# Reshaping a nanobody against a cyanobacterial plasmid stabilization protein

The target, a plasmid stabilization system protein from Cyanophyceae: MPYQVIISPTAADQIRELTARQRSMVLEGISQQLTSQPTVETRNRKLMRPNPLASWELRIGQLRVYYDVEEEPEAIVEILAVGIKDRNQVRFGDRLWEETDEDS

The starting nanobody: QVKLQESGGGLVQPGESLTLSCAVSVRVTIPPNRGWYRQAPGKQREMVASIDVVGDLNYLDSVKGRFTVSRDNTKNTVKLQMNSLKPEDTAIYYCNAKIYLDGEKEDYWGQGTQVTVSS

Backbone model:
Amino acid sequence: MPYQVIISPTAADQIRELTARQRSMVLEGISQQLTSQPTVETRNRKLMRPNPLASWELRIGQLRVYYDVEEEPEAIVEILAVGIKDRNQVRFGDRLWEETDEDS
Amino acid sequence: QVKLQESGGGLVQPGESLTLSCAVSVRVTIPPNRGWYRQAPGKQREMVASIDVVGDLNYLDSVKGRFTVSRDNTKNTVKLQMNSLKPEDTAIYYCNAKIYLDGEKEDYWGQGTQVTVSS
Repeated sequence: MPYQVIISPTAADQIRELTARQRSMVLEGISQQLTSQPTVETRNRKLMRPNPLASWELRIGQLRVYYDVEEEPEAIVEILAVGIKDRNQVRFGDRLWEETDEDS
Repeated sequence: QVKLQESGGGLVQPGESLTLSCAVSVRVTIPPNRGWYRQAPGKQREMVASIDVVGDLNYLDSVKGRFTVSRDNTKNTVKLQMNSLKPEDTAIYYCNAKIYLDGEKEDYWGQGTQVTVSS
């Protein structure tokens, strides 16, 4: 049975700030890559080092989708943040975030 | 395969209320965009109310304040609460779902339910 996708309020706000094209790319990418094997690493799905944002990152072109996965009691992918790659950082709306664990 | 089934239509007097409901026949994994559209004889189909994947609502101006769309993703249903009905609301009402499956967005329509408000 495929994973149910839940979009957090924070991620919903971030999706609202995307263009219509970017929003479609995010949702198409989630449906293609996160509903069956969200915890299998690929070129586009990455397990992240410990950080306050999420355990997993999905890459869709310049878009970045941050998610956690729960296997029990139900198979769930929770979308926690959605941003746009901007050089070495990810932009969530007008906020920038850099992939640094433990030191933030 | 994917089927949408509307229910709750009927004949009512002006000022009365109806609740339309629409179920999707399959489990969807991503919250779909859902909408209600209507078509009166001789007119084009028009959007009445919608709720998108992030919960943003949109309403036709003439129904604002009278109609309320809501969604229950656990039951794969969308409802349209129609209050203060007017003869001008007489139409066939269709539910719509835009469902993301396997990297593609697909658009699905119900067969429609008649709402008639007597004049």

The site combines a target strand carrying Gln4, Val5 and Ile7 with helical surface running from Ala12 to Gln32, bordered by loop residues Pro2, Tyr3 and Thr35. At the start, the binder's CDR1 loop lies along the strand, CDR2 reaches target Arg16 and Arg23, and CDR3 meets target Leu27, Glu28 and Ser31. Numbering is sequential along each chain, not an antibody scheme.

Every structure and outcome here comes from computer prediction rather than from the bench. Each round changes the parent sequence, the best design so far, and its changes carry forward only if predicted to improve binding.

## Pro31Ile and Leu101Met

Are Pro31Ile and Leu101Met harmful or helpful? Very harmful, the prediction says, and no reliable binding pose emerges. Binder Pro31 in CDR1 only grazes target Val5, as does Leu101 in CDR3 with target Ser31. Such light contacts explain little, though losing a rigid proline may unsettle CDR1.

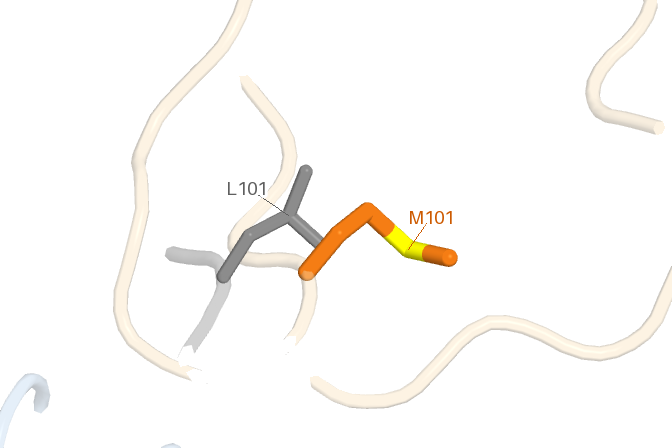
Leu101Met, with no target residue near enough to draw; close-ups show old side chains in gray, new ones in orange and target residues in blue. Here and below, any dashes link polar atoms that lie close in one sampled model; the text goes by what most predictions agree on, which may be fewer bonds.

## Ile30Leu, Val54Glu, Tyr100Ala and Gly103Asp

Is this four-change variant a poorer binder than the parent sequence? Yes, it is predicted to be far poorer, with no dependable pose. Glu54 brings charge to a position that sits against target Ala12, Ile15 and Arg16, and Ala100 removes the ring covering target Leu27 and Glu28. Ile30Leu reshapes a contact with target Val5, while Gly103Asp alters a residue whose backbone bonds to target Ser31. The blame cannot be divided.

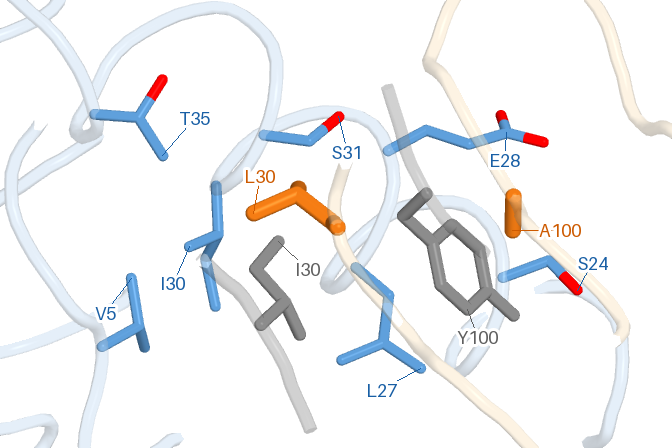
Ile30Leu and Tyr100Ala overlaid on the parent's pose, near target Val5, Leu27, Glu28 and Ile30.

## Arg27Ser and Tyr100Arg

Do Arg27Ser and Tyr100Arg make binding better, worse or the same? Much worse, by prediction, and the binder's placement becomes uncertain. Binder Arg27 only brushes the target's first few residues, so the likelier problem is swapping Tyr100's flat ring for a flexible, charged chain beside target Leu27.

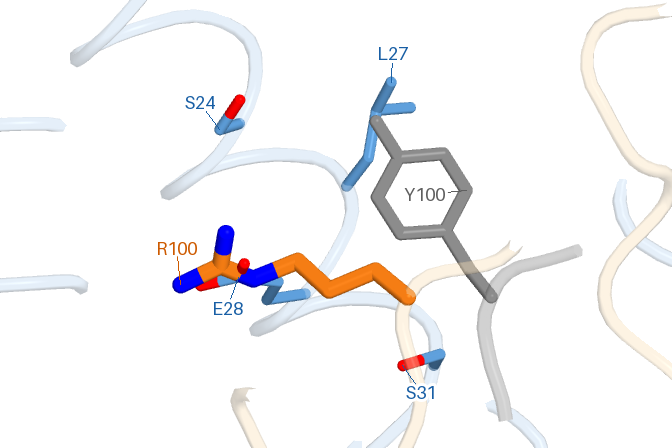
Tyr100Arg overlaid on the parent's pose, near target Ser24, Leu27, Glu28 and Ser31.

## Val54Leu and Glu104Val

Do Val54Leu and Glu104Val hurt or help? They help in the model, and both carry forward. In CDR2, Leu54 keeps valine's contacts with target Ala12, Ile15 and Arg16, including the backbone hydrogen bond to Arg16. Its longer side chain may fill this largely nonpolar patch better, although Val104, which gives up glutamate's faint touch on target Ser31, could also contribute. Elsewhere, binder Thr29 reaches target Thr35, and binder Asp52 loses its salt bridge to target Arg23.

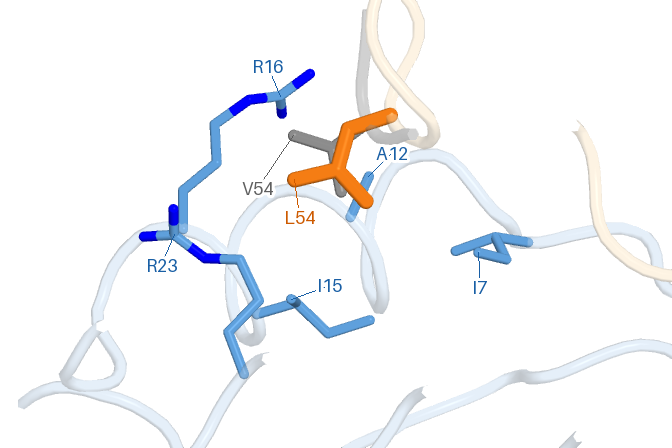
Val54Leu among target Ile7, Ala12, Ile15, Arg16 and Arg23.

## Ile30Leu and Leu101Ile

Do Ile30Leu and Leu101Ile give a poorer binder? No, a better one is predicted, and it becomes the parent sequence. Binder Leu30 keeps target Val5 but trades target Ile30 and Ser31 for Leu27, perhaps a better hydrophobic fit between strand and helix. Ile101 skims target Ser31 just as leucine does, and neighboring Tyr100 now rests on that serine. Neither change is tested alone.

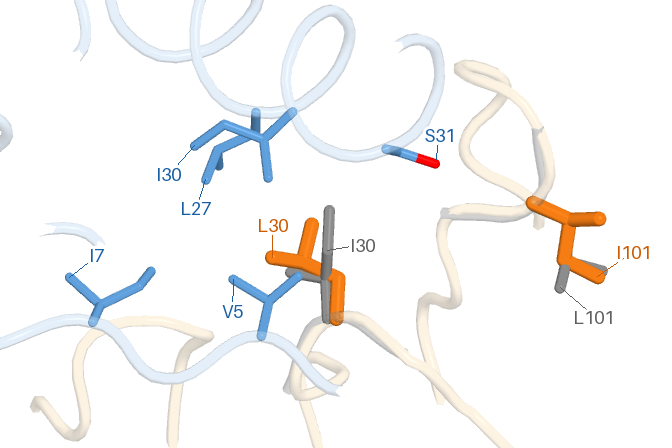
Ile30Leu and Leu101Ile with target Val5, Ile7, Leu27, Ile30 and Ser31.

## Thr29Pro, Leu30Met, Asn33Ser and Gly55Asp

Is this variant better, worse or the same as the parent sequence? Better, as computed, so all four changes stay. Binder Met30 holds target Val5 and Leu27 and extends to target Ile30, Ser31 and Thr35, as might suit a long, flexible hydrophobic chain. Pro29 loses threonine's contact with target Tyr3 but preserves the backbone pairing with Val5. Positions 33 and 55 make no lasting contact before or after.

Nearby, binder Arg27 gains a hydrogen bond to target Gln4 and a salt bridge to Glu74, while binder Val28 loses its bond to Gln4. The credit belongs to the set.

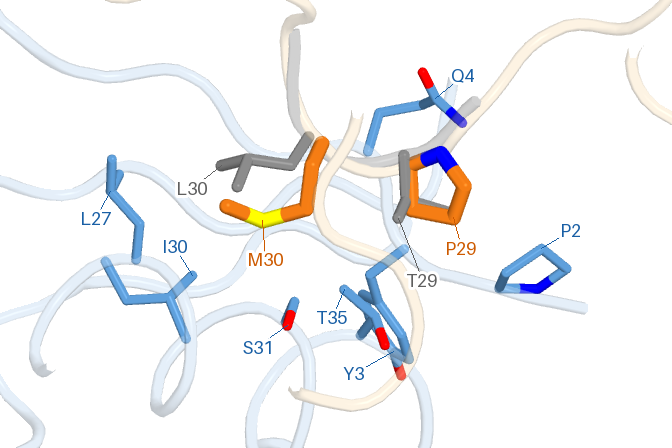
Leu30Met and Thr29Pro with target Pro2, Tyr3, Leu27, Ile30, Ser31 and Thr35.

## Pro31Asn

Is Pro31Asn harmful or helpful? Apparently very harmful to predicted binding. Binder Pro31 now lies against target Val5 and Ile7, whereas polar asparagine finds no stable partner. Binder Arg27 also loses its bond to target Gln4, and Met30 lets go of target Ser31 and Thr35. This spreading loss suggests that proline holds CDR1 in shape.

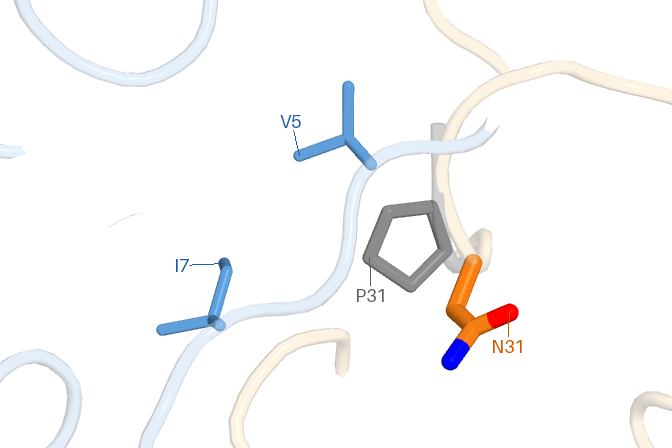
Pro31Asn beside target Val5 and Ile7.

## Asp56Ser and Tyr100Phe

Is the Asp56Ser and Tyr100Phe variant a poorer binder? Yes, far poorer in the model. Binder Ser56 hydrogen-bonds to target Arg16 but cannot supply the negative charge behind aspartate's salt bridge. Phe100 still covers target Leu27 and Glu28 and adds Ser31, but lacks tyrosine's hydroxyl. Either loss could matter.

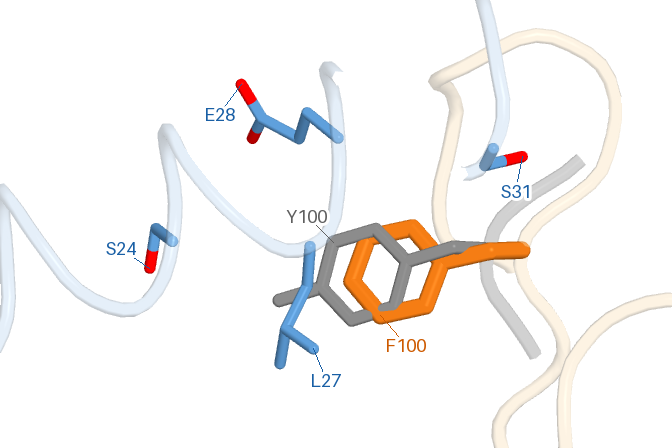
Tyr100Phe with target Ser24, Leu27, Glu28 and Ser31.

## Asp56Gly and Tyr100Val

Where do Asp56Gly and Tyr100Val leave binding: better, worse or the same? Much worse, as predicted, without a trustworthy pose. Glycine offers target Arg16 no side chain, and valine is probably too short to replace the ring over target Leu27 and Glu28.

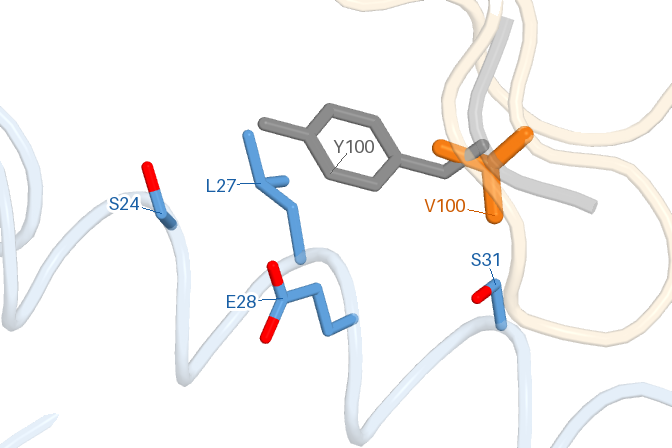
Tyr100Val overlaid on the parent's pose, near target Ser24, Leu27, Glu28 and Ser31.

## Arg27Tyr

Does Arg27Tyr hurt or help? It hurts predicted binding. Binder Tyr27 lies against target Pro2 and Gln4 and hydrogen-bonds to the Gln4 backbone, but a neutral ring cannot keep arginine's salt bridge to target Glu74. That loss, or binder Met30 slipping off target Thr35, may outweigh the new packing.

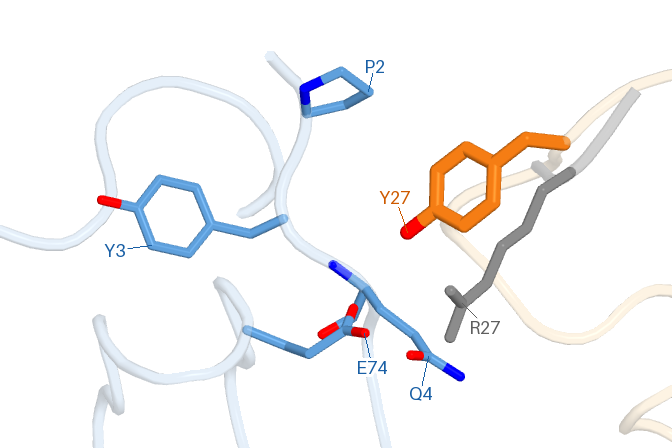
Arg27Tyr with target Pro2, Tyr3, Gln4 and Glu74.

## Arg34Met

Does Arg34Met make a poorer binder? No, a better one by prediction, and the change is kept. Neither residue makes steady contact with the target, and binder Pro31 actually eases off target Val5. The contacts do not explain the gain, which may arise within the nanobody itself.

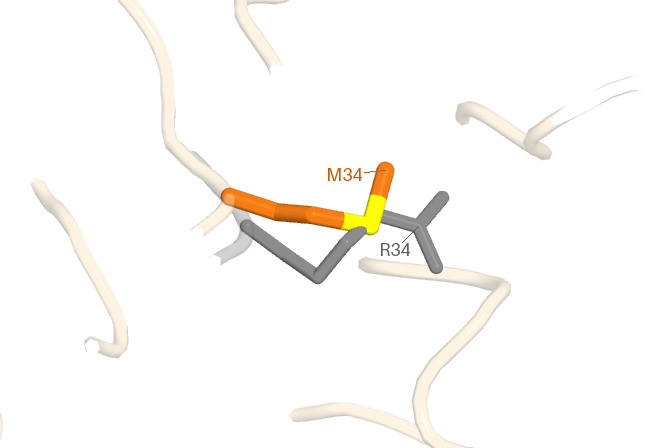
Arg34Met, with no target residue near enough to draw.

## Pro29Thr

Is the Pro29Thr variant better, worse or the same? About the same in the model, so proline stays. Both binder residues pair with the backbone of target Val5 and touch Thr35. Threonine adds target Tyr3, while binder Met30 loses Thr35. The shared backbone bond seems to matter more than the choice between these side chains.

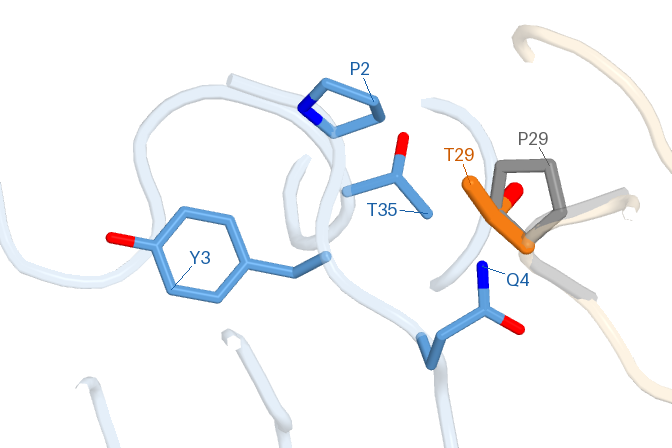
Pro29Thr with target Pro2, Tyr3, Gln4 and Thr35.

## Arg27Ser and Met30Asn

Are Arg27Ser and Met30Asn harmful or helpful? Severely harmful, the model suggests, and it settles on no pose. Serine is probably too short to copy binder Arg27's hold on target Gln4. Asparagine puts a polar amide where methionine nestles among target Val5, Leu27 and Ile30.

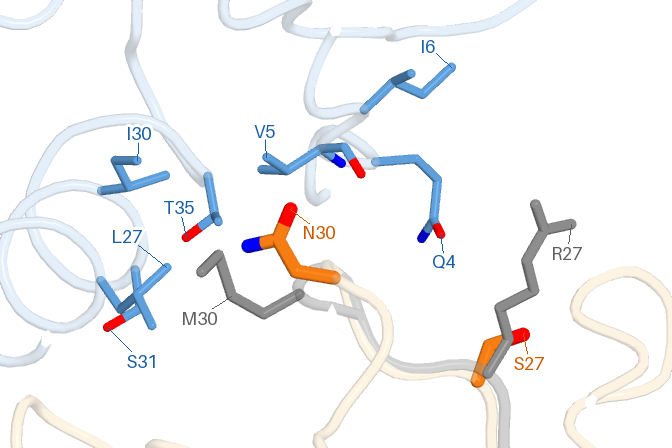
Met30Asn and Arg27Ser overlaid on the parent's pose, near target Gln4, Val5, Leu27 and Ile30.

## Leu54Gly

Is the Leu54Gly variant a poorer binder? Yes, it is expected to be far poorer, with no convincing pose. Binder Leu54 sits against target Ile7, Ala12, Ile15 and Arg16. Glycine could in principle keep the backbone bond to Arg16, so this lone change points to a need for hydrophobic bulk, though a looser loop may add to the damage.

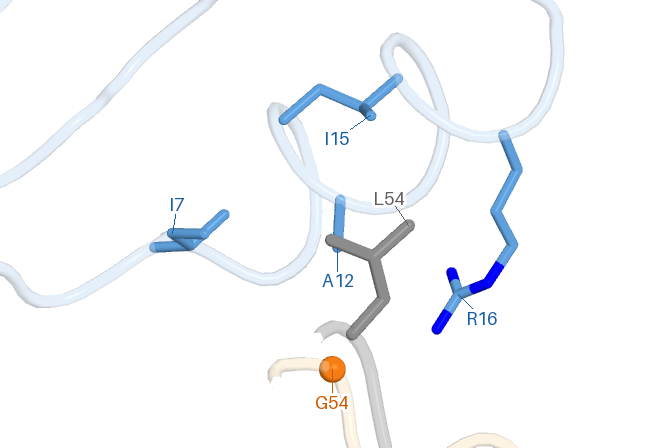
Leu54Gly overlaid on the parent's pose, near target Ile7, Ala12, Ile15 and Arg16.

## Pro31Met and Gly103Asn

Do Pro31Met and Gly103Asn leave binding better, worse or the same? Much worse, as computed, and the pose is unresolved. Binder Pro31 is only lightly against target Val5 here, and Gly103 bonds to target Ser31 through its backbone. Proline and glycine both have unusual backbone preferences, so either replacement may distort a loop.

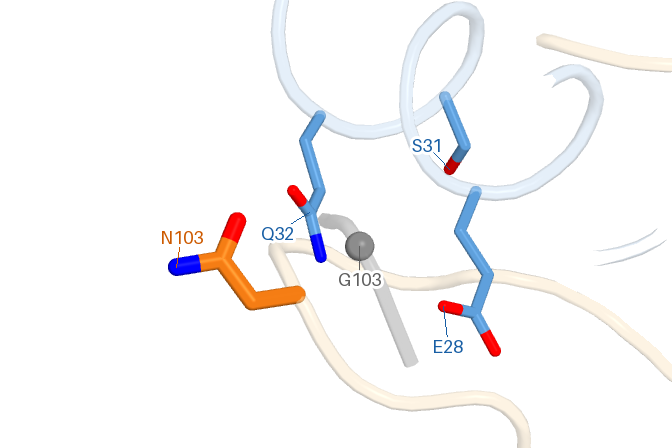
Gly103Asn with target Glu28, Ser31 and Gln32.

## Met30Phe and Glu106Asp

Do Met30Phe and Glu106Asp hurt or help? They hurt, by prediction. Binder Phe30 keeps target Val5, Leu27 and Ile30 but misses Ser31 and Thr35, perhaps because a rigid ring follows this surface less well than methionine. Position 106 in CDR3 has no stable target contact with either acid, though an indirect effect remains possible.

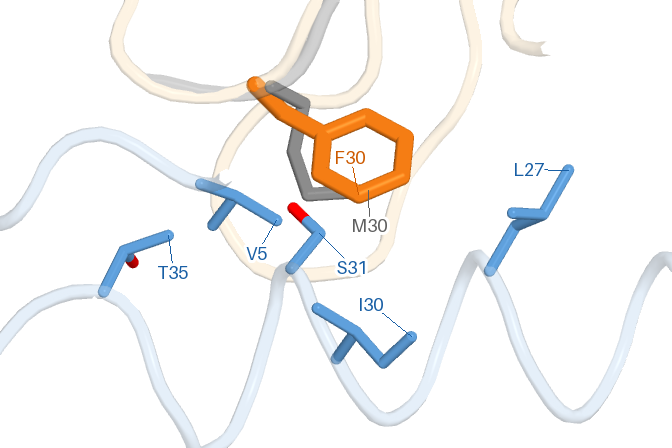
Met30Phe with target Val5, Leu27, Ile30, Ser31 and Thr35.

## Asp56Leu, Tyr100Gln, Asp102Gly and Gly103Ser

Is this variant a poorer binder than the parent sequence? Yes, a much poorer one is predicted. Binder Leu56 forfeits the salt bridge and scarcely reaches target Arg16, while Gln100 leaves target Leu27 and only skims Glu28 and Ser31. The backbone bond to target Ser31 shifts from position 103 to Gly102, and Ser103 leans on target Glu28. These new contacts apparently cannot offset the losses.

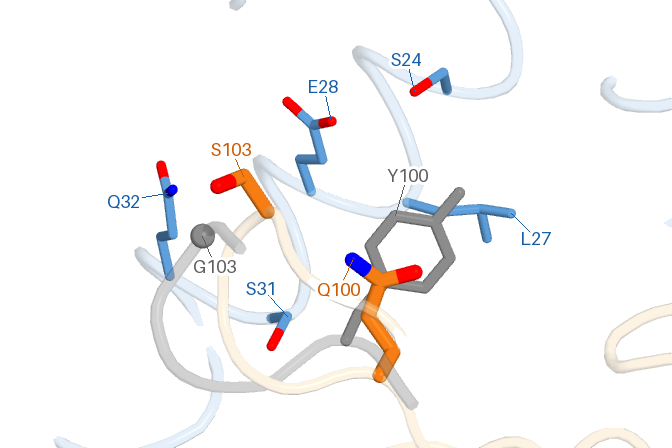
Tyr100Gln and Gly103Ser with target Leu27, Glu28, Ser31 and Gln32.

## Tyr100His and Asp102Leu

Are Tyr100His and Asp102Leu better, worse or the same for binding? Far worse in the prediction, which yields no secure pose. Histidine's smaller, more polar ring may cover target Leu27 poorly. Leu102 also puts a greasy side chain where aspartate brushes the polar target residues Ser31 and Gln32.

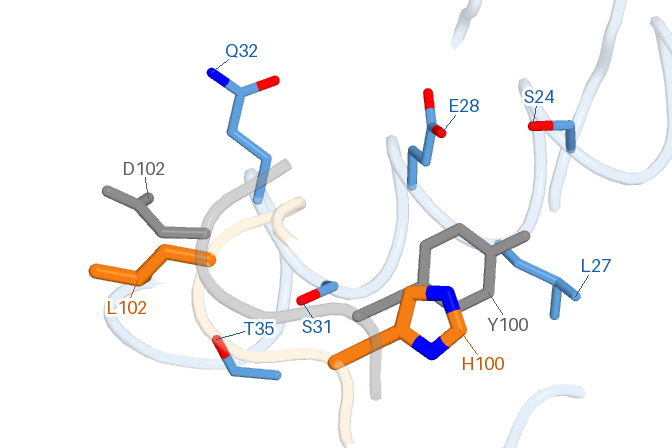
Tyr100His and Asp102Leu overlaid on the parent's pose, near target Leu27, Glu28, Ser31 and Gln32.

## Pro29Ile and Tyr100Phe

Are Pro29Ile and Tyr100Phe harmful or helpful? Strongly harmful, as modelled. Binder Ile29 keeps the backbone pairing with target Val5 and adds Pro2, and Phe100 retains tyrosine's partners and adds target Ser31. Elsewhere, binder Arg27, Met30 and Leu54 lose packing against target Gln4, Thr35 and Ile7, respectively. Both Phe100 variants fare badly, hinting that the hydroxyl matters, although the contacts do not show why.

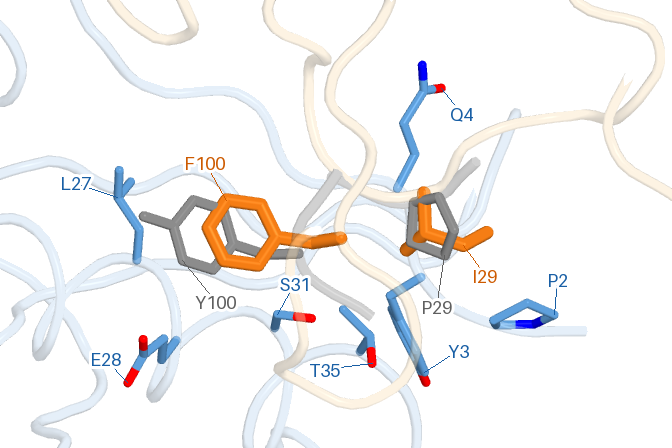
Pro29Ile and Tyr100Phe with target Pro2, Leu27, Glu28, Ser31 and Thr35.

## The resulting design

The best design overall is the parent sequence established by Arg34Met: QVKLQESGGGLVQPGESLTLSCAVSVRVPMPPSMGWYRQAPGKQREMVASIDVLDDLNYLDSVKGRFTVSRDNTKNTVKLQMNSLKPEDTAIYYCNAKIYIDGVKEDYWGQGTQVTVSS

It differs from the start by Thr29Pro, Ile30Met, Asn33Ser, Arg34Met, Val54Leu, Gly55Asp, Leu101Ile and Glu104Val. It is predicted to bind far better, and its modelled interface is confident.

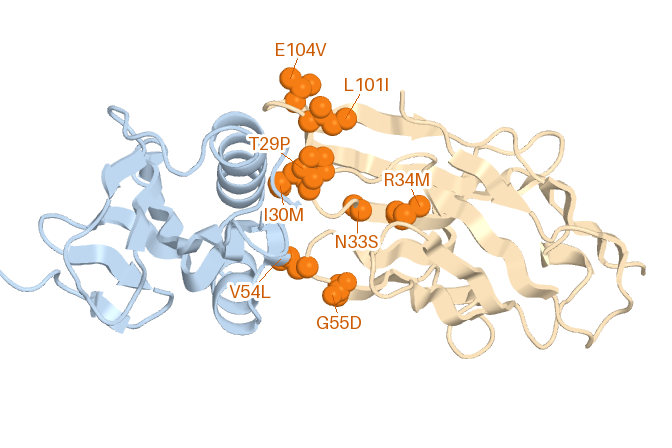
The final complex, with the target in pale blue, the binder in pale orange and side chains that differ from the start as orange spheres.

## What does this target want from a binder?

The predictions favor two hydrophobic anchors: a flexible methionine at binder position 30, between target Val5 and the helix bearing Leu27 and Ile30, and a leucine at 54, against target Ile7, Ala12, Ile15 and Arg16. Binder Val53 adds packing on target Leu27.

Around these, they favor Arg27 facing target Gln4, proline or threonine at 29 pairing with the backbone of target Val5, and Pro31, probably for loop shape. Methionine at 34 is preferred to arginine despite making no steady contact. Every variant that replaces binder Asp56 (the salt bridge to target Arg16), Tyr100 (the cover for target Leu27 and Glu28) or Gly103 (the backbone bond to target Ser31) fares much worse, though none of these is changed alone.

The predictions argue against shrinking the anchors or making them polar, removing the charges at 27 and 56, and replacing Pro31 or Tyr100.